# Fitting a small helical binder to a DjlA N-terminal domain

A protein surface that mixes oily and charged side chains poses a double problem: a binder must cover the nonpolar groups while leaving the charges with either water or a suitable partner. The site here, on a co-chaperone DjlA N-terminal domain-containing protein from Chitinophagaceae, was such a surface. The binder was an 87-residue miniprotein.

Target sequence: MYTGLLKAPEEGICHLFYYCCMKDGKFEESELDNISDKLVSIGLQKKLNFKDEMRKFKSYQNTITDEDIYLKYLISIINSNNNLALFSWCIELCAADGNISDDEDRLLDRIGNLLNIGDTEQDLIRRLMIQRGKVLQEKAF

Starting binder sequence: MSSSSSSEENSKLAKLFAELIEKGGGDDEKELEEVEKELEKIEKEGKASPKIVSILQDAAIKMLREPNMKNPEIRFRLLSKIDKALQ

This is the structural model for those sequences.
Amino acid sequence: MYTGLLKAPEEGICHLFYYCCMKDGKFEESELDNISDKLVSIGLQKKLNFKDEMRKFKSYQNTITDEDIYLKYLISIINSNNNLALFSWCIELCAADGNISDDEDRLLDRIGNLLNIGDTEQDLIRRLMIQRGKVLQEKAF
Amino acid sequence: MSSSSSSEENSKLAKLFAELIEKGGGDDEKELEEVEKELEKIEKEGKASPKIVSILQDAAIKMLREPNMKNPEIRFRLLSKIDKALQ
């Protein structure tokens, strides 16, 4: 299903971001705003209609039976020139409230490995991004 | 805890990182040495101010996301020193 819908690099990035923000297969309204802000900050609004992309995502998300195969497909169509940047965005999305769940931790491990990022670099990047999320959370008080 | 002179010093730190990153992270040995000295000073003092923490976190993200960072060993070294300074 998704292989017929997603072809362009920007589609791959957008749907990877949606997948990282999904909690138990659902989006909360605040997460949709956060995702849209991130997508705009990297310029994807110039190439994509995000309402159309969310409709696509919802149309196939229940057909994802093998997460590794799905993530490998997205990463292959993205064909990133900067895998560290892509990984850092995935971490930022997962850690928006300063914490990463066990499921998100496993997801980030899979993404980092598929991007061929060494374990030491993954740990360093995660630590830096998680610390930032915690500081932002404390400032909200 | 913040002071007016610290604000000017914090601005200089942020500009120093931005300039280093724009040049590709290490062509100017004097700039690199100055950045590393500042990071070591922050690490030694401990408990960096919230403004310094924000500057270092922004610098780390910029280095991760900057396509012009030409030297991955210098990038990794600086990221590691930022991590230590934030501990």

However plausible they seem, all the structures and binding effects below were computed, and none was measured.

At the start, the binder's third helix set Ile61 and Leu64 against a nonpolar stretch formed by the target's Leu84, Ile125 and Met129. To one side, binder Gln57 and Asp58 met the target's Arg132; to the other, binder Arg65 reached the target's Ser88, Trp89 and Glu92. From the fourth helix, Phe76 and Leu79 covered the target's Leu124, and Asp83 paired with its Arg127. Each trial mutated the running best, initially this design, and was compared with it.

## Trial 1: Gln57 to Ala, Leu64 to Phe, Asp83 to Glu

With Ala57, Phe64 and Glu83, the binder was predicted to bind more weakly, and the start remained the running best. Ala57 still touched the target's Arg132, and Glu83 kept the salt bridge to its Arg127 but no longer packed against it. Phe64 covered the target's Leu84 and Ile125 as leucine had, yet lost the backbone hydrogen bond to its Asn82. No single mutation could be blamed.

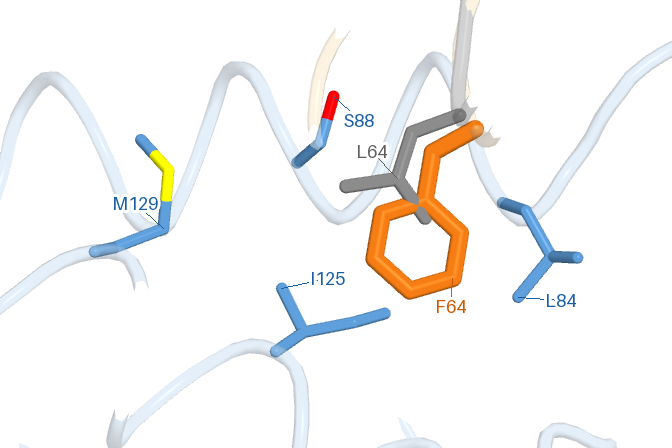
Leu64 to Phe near Leu84, Ser88, Ile125 and Met129, with the old side chain gray, the new one orange and target residues blue. In every panel, a dashed line is a polar contact in that particular model; only those that persist from model to model count as bonds in the text.

## Trial 2: Arg65 to Glu, Glu66 to Ser, Leu79 to Tyr

The variant carrying Glu65, Ser66 and Tyr79 was predicted to bind far more weakly and was dropped. It had no reliable placement on the target, so new contacts could not be read. Arg65 had bonded to the target's Ser88 and Glu92, loop residue Glu66 had only grazed the target, and Leu79 had rested on its Leu124 and Leu128. A bulky, hydroxyl-bearing tyrosine may have fitted poorly between those leucines.

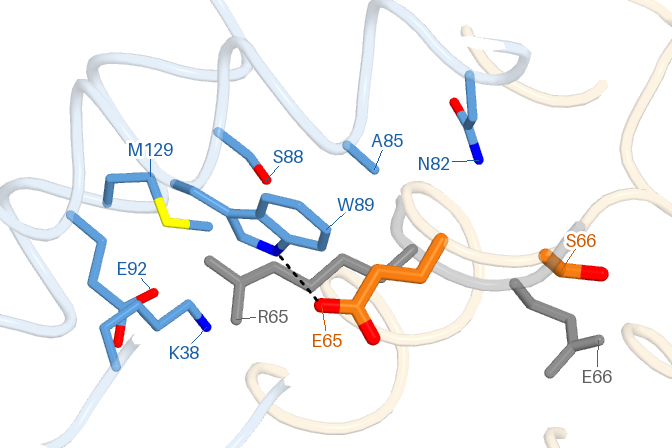
Arg65 to Glu and Glu66 to Ser, with target residues including Lys38, Asn82, Trp89 and Glu92.

## Trial 3: Asp58 to Glu, Leu64 to Trp, Asp83 to Gln

Much weaker binding was predicted for Glu58, Trp64 and Gln83 together, and none was kept. Trp64 left the target's Leu84 and spread over its Ser88, Ile125, Leu128 and Met129, while binder Arg75 gained a salt bridge to target Glu121. However, Glu58 lost the salt bridge to the target's Arg132, and neutral Gln83 could not form one with its Arg127. Those losses may have outweighed the broader packing.

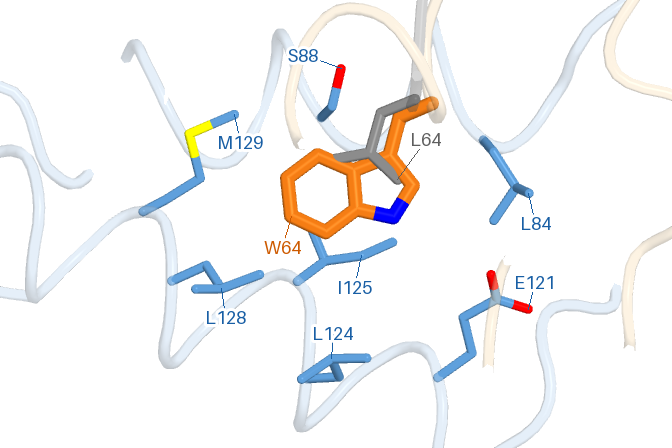
Leu64 to Trp among the target's Leu84, Ser88, Ile125, Leu128 and Met129.

## Trial 4: Gln57 to Ala, Leu64 to Phe, Arg65 to Trp

This combination of Ala57, Phe64 and Trp65 was predicted to bind more weakly and was set aside. Ala57 stayed on the target's Arg132, and Phe64 extended its packing to target Ser88 and Met129. Trp65 lay on the target's Ala85 and Trp89 and made a backbone hydrogen bond to its Asn82, but gave up arginine's bonds to Ser88 and Glu92. Extra aromatic surface apparently did not compensate.

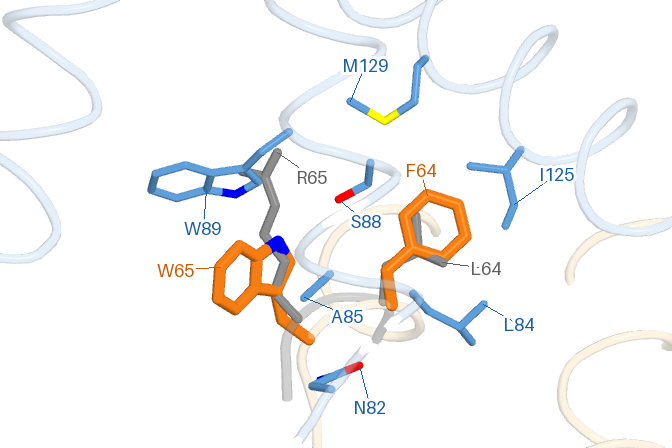
Leu64 to Phe and Arg65 to Trp beside the target's Asn82, Leu84, Ala85 and Trp89.

## Trial 5: Arg65 to Thr

Alone, Arg65 to Thr was predicted to weaken binding, leaving the running best unchanged. Threonine touched only the target's Ala85 and was probably too short to replace the contacts with its Ser88, Trp89 and Glu92. Binder Gln57 picked up a contact with target Val135, which did not make up the difference.

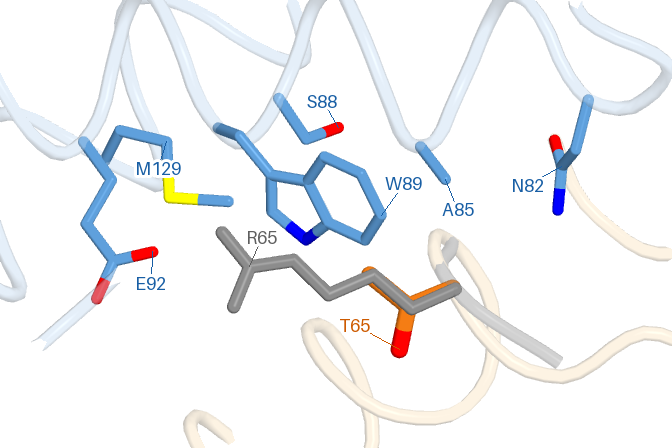
Arg65 to Thr facing the target's Ala85, Ser88, Trp89 and Glu92.

## Trial 6: Ile61 to His, Arg75 to Gln, Leu79 to Arg

A binder with His61, Gln75 and Arg79 was predicted to bind far more weakly and was discarded. No trustworthy complex emerged. Ile61 had packed against the target's Met129 and Arg132, Arg75 against its Leu84, and Leu79 against its Leu124 and Leu128. Polar or charged groups at 61 and 79 would be costly to bury on such surfaces, a likely though unproven cause.

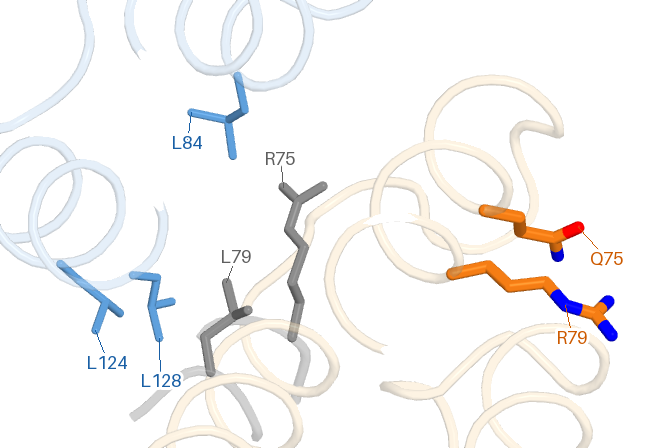
Leu79 to Arg and Arg75 to Gln, laid onto the earlier design's pose, near the target's Leu84, Leu124 and Leu128.

## Trial 7: Phe76 to Trp

Phe76 to Trp left predicted binding about the same and was not adopted. The larger ring still lay on the target's Glu121 and Leu124 but lost its Thr120, and binder Leu79 lost touch with that same leucine. This fourth-helix position seemed to accept either aromatic.

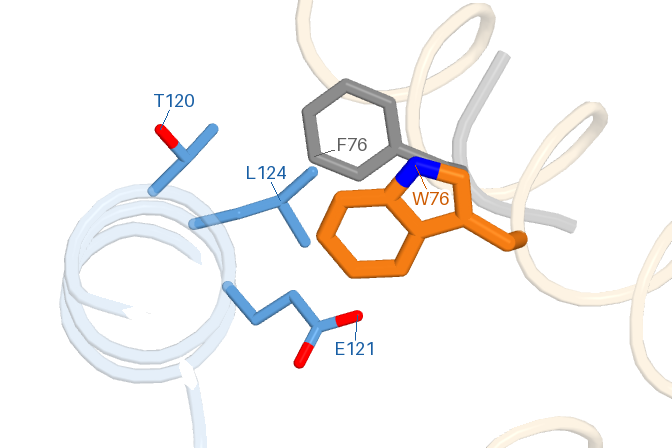
Phe76 to Trp beside the target's Thr120, Glu121 and Leu124.

## Trial 8: Gln57 to Asp, Arg65 to Gln, Asp83 to Leu

With Asp57, Gln65 and Leu83, binding was predicted to be weaker, so the start stood. Asp57 gained a salt bridge to the target's Arg132, while Leu83 traded the one to its Arg127 for packing on its Leu128. Gln65 touched only target Ala85. The polar contacts lost at 65 and 83 plausibly cost more than the gains returned.

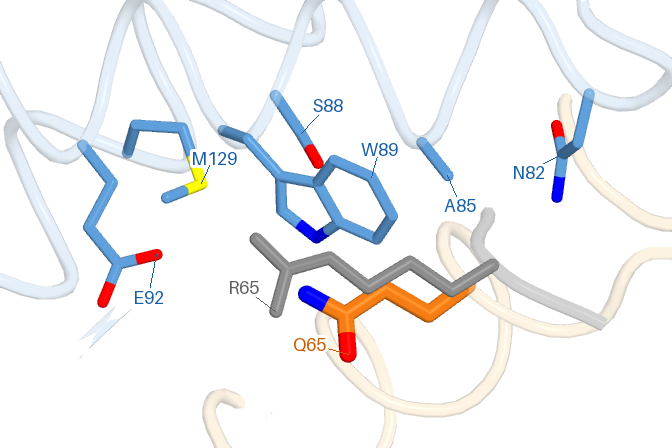
Arg65 to Gln near the target's Ala85, Ser88, Trp89 and Glu92.

## Trial 9: Gln57 to Arg

The single mutation Gln57 to Arg was predicted to make the binder bind far more weakly, and it was rejected. Glutamine had rested against the target's Arg132; the variant had no dependable binding position. Repulsion between neighbouring positive charges was the natural inference, though arginine's bulk may also have mattered.

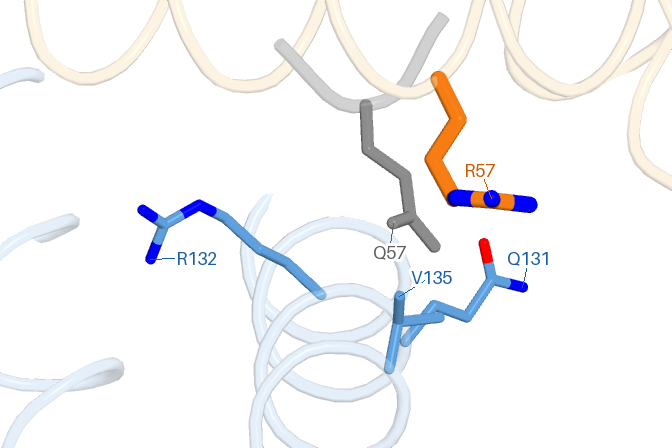
Gln57 to Arg near the target's Gln131, Arg132 and Val135.

## Trial 10: Gln57 to Asn, Arg65 to Ser, Ser80 to Arg

Asn57, Ser65 and Arg80 together were predicted to bind about as tightly as the running best, which stayed in place. Ser65 made only glancing contact, as did either residue at 80 in the fourth helix. Asn57, however, hydrogen-bonded to the target's Arg132 and the backbone of its Leu128, and binder Phe76 shifted onto target Leu84 and Ile125. These gains may have offset the loss of Arg65.

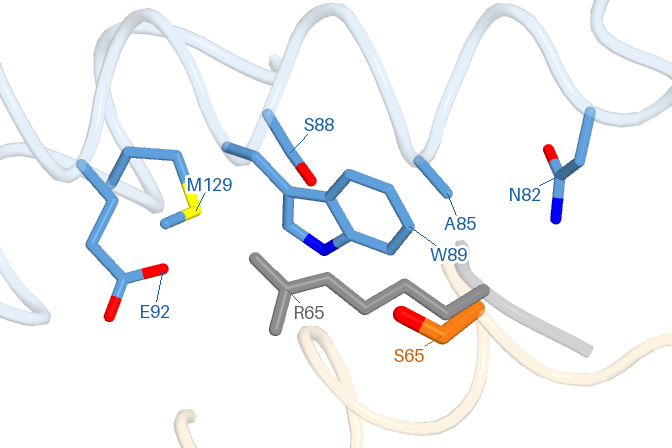
Arg65 to Ser near the target's Asn82, Ala85 and Trp89.

## Trial 11: Glu43 to Leu, Gln57 to Ala, Asp58 to Tyr

Weaker binding was predicted with Leu43, Ala57 and Tyr58, and they were not carried forward. Position 43, in the second helix, made no lasting target contact. Ala57 packed on the target's Leu128, Gln131 and Arg132, and Tyr58 on its Leu136. Despite further new packing along the third helix, losing the salt bridge to target Arg132 may have been the greater effect.

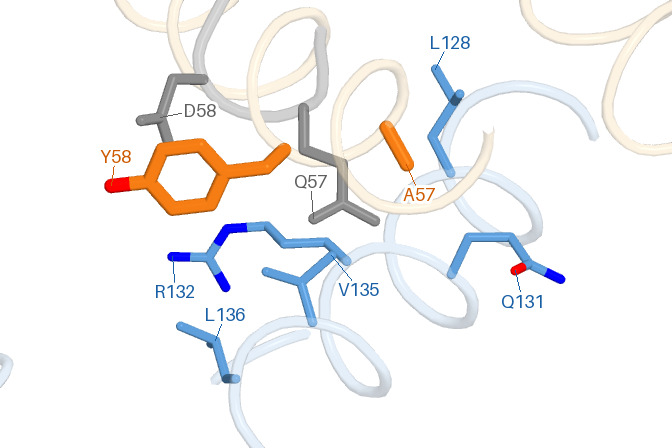
Gln57 to Ala and Asp58 to Tyr with the target's Leu128, Gln131, Arg132, Val135 and Leu136.

## Trial 12: Arg65 to Glu

With Arg65 to Glu alone, the binder was predicted to bind more tightly, and it became the running best. Glutamate gave up the bonds to the target's Ser88 and Glu92, but hydrogen-bonded to its Trp89 and, through the binder backbone, to its Asn82. Binder Gln57 also reached target Val135.

A carboxylate is a good acceptor for tryptophan's ring NH, and no other residue tried at 65 showed that bond, which may explain the gain. The result also suggested that the setback in trial 2 came from Ser66, Tyr79 or the combination.

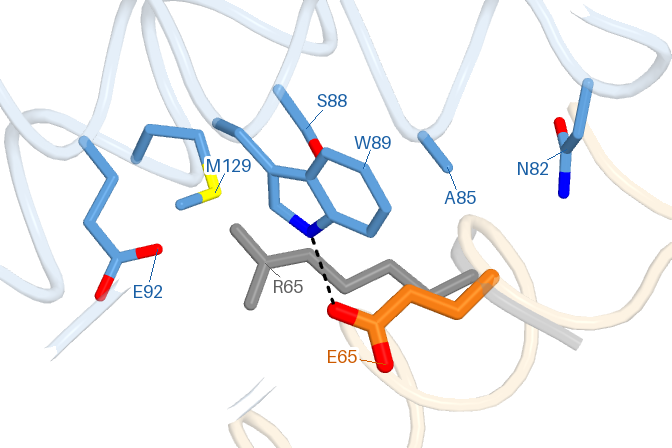
Arg65 to Glu facing the target's Asn82, Ser88, Trp89 and Glu92.

## Trial 13: Pro50 to Leu, Val53 to Ala, Gln57 to Thr

Adding Leu50, Ala53 and Thr57 gave a design predicted to bind more tightly, and all were kept. Pro50, at the start of the third helix, had made no lasting contact, whereas leucine packed on the target's Val135, Glu138 and Lys139. Ala53, like valine, only brushed target Val135, and Thr57 left that residue for Gln131 while staying on Arg132.

Binder Ser54 gained a hydrogen bond to the target's Lys139, and Asp58 and Glu65 formed salt bridges with its Arg132 and Lys38, although Glu65 lost its backbone bond and some packing slipped elsewhere. The longer interface plausibly helped, but no mutation was tested separately.

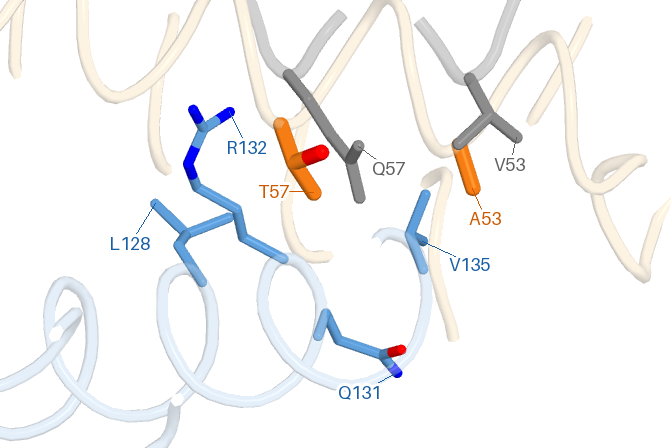
Gln57 to Thr and Val53 to Ala near the target's Leu128, Gln131, Arg132 and Val135.

## Trial 14: Ser11 to Ala, Leu32 to Val, Met69 to Phe

Tighter binding was predicted with Ala11, Val32 and Phe69, making this the running best. These positions, in the first helix, second helix and a loop, had no lasting target contact before or after. Elsewhere, binder Ile61 regained the target's Arg132, Glu65 regained its backbone bond to target Asn82, and Pro67 packed on that asparagine. The effect was presumably indirect; the contacts did not reveal how it arose.

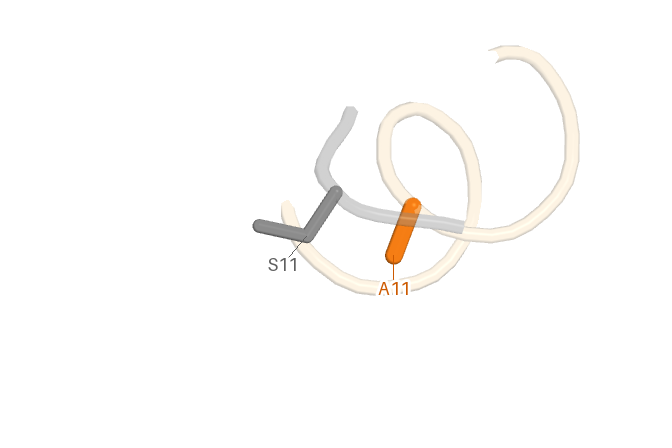
Ser11 to Ala, with no target residue close enough to be drawn.

## Trial 15: Ile61 to Val

Ile61 to Val made no appreciable difference to predicted binding, and isoleucine was retained. Valine, also branched and nonpolar but one carbon smaller, still packed on the target's Met129 and Arg132, so the extra carbon seemed dispensable.

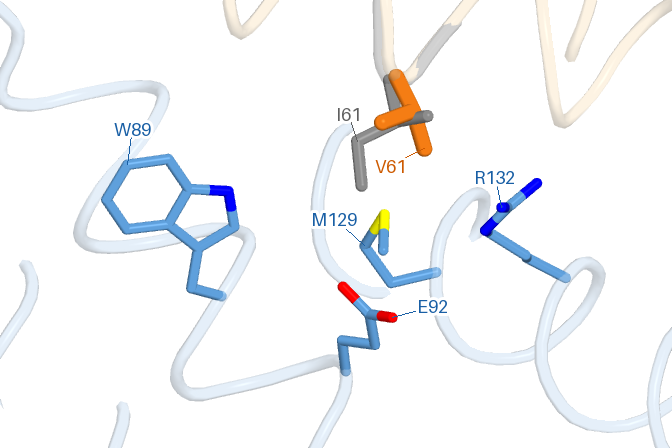
Ile61 to Val beside the target's Trp89, Glu92, Met129 and Arg132.

## Trial 16: Leu20 to Ile, Thr57 to Leu, Glu66 to Asp

The variant with Ile20, Leu57 and Asp66 was predicted to bind more weakly and was not kept. Position 20, in the first helix, stayed off the target, and Asp66 grazed its Asn82 as glutamate had. Leu57 added packing on the target's Leu128 and Val135, so the contacts did not account for the decline.

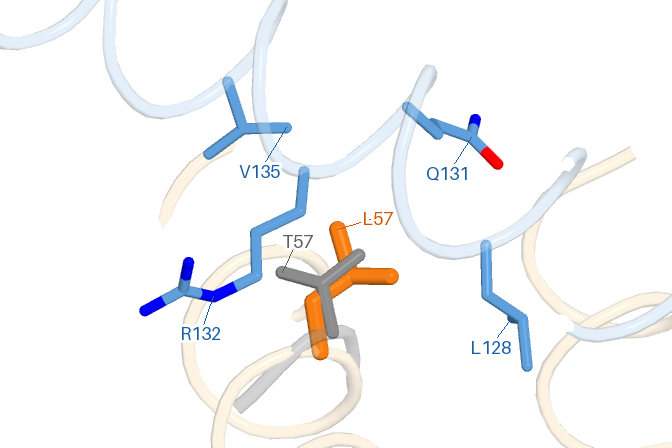
Thr57 to Leu among the target's Leu128, Gln131, Arg132 and Val135.

## What this target wants from a binder

The overall best design came from trial 14, carrying Ala11, Val32, Leu50, Ala53, Thr57, Glu65 and Phe69. It was predicted to bind far more tightly than the start, with a confidently modelled interface.

Final binder sequence: MSSSSSSEENAKLAKLFAELIEKGGGDDEKEVEEVEKELEKIEKEGKASLKIASILTDAAIKMLEEPNFKNPEIRFRLLSKIDKALQ

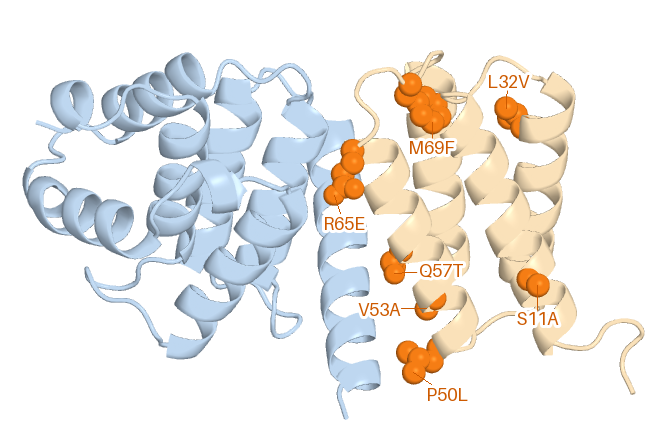
The whole final complex, with the target pale blue, the binder pale orange and side chains that differ from the start as orange spheres.

The predictions favored a nonpolar centre: isoleucine or valine at binder position 61 against the target's Met129, Leu64 against its Leu84 and Ile125, an aromatic at 76, and Leu79 and Ile82 against its Leu128. Around that centre they favored acids, with Asp58 and Asp83 pairing with the target's Arg132 and Arg127, and Glu65 bonding to its Trp89. Leu50 and Ser54 extended the interface to the target's Lys139, and a small, neutral, polar side chain such as threonine appeared to suit 57.

The clearest things to avoid were arginine at 57 and threonine at 65, each tested alone. Aromatics at 64, polar replacements at 61 or 79, and replacements for either aspartate appeared only in designs predicted to bind more weakly, but always alongside other mutations, so those warnings were less certain.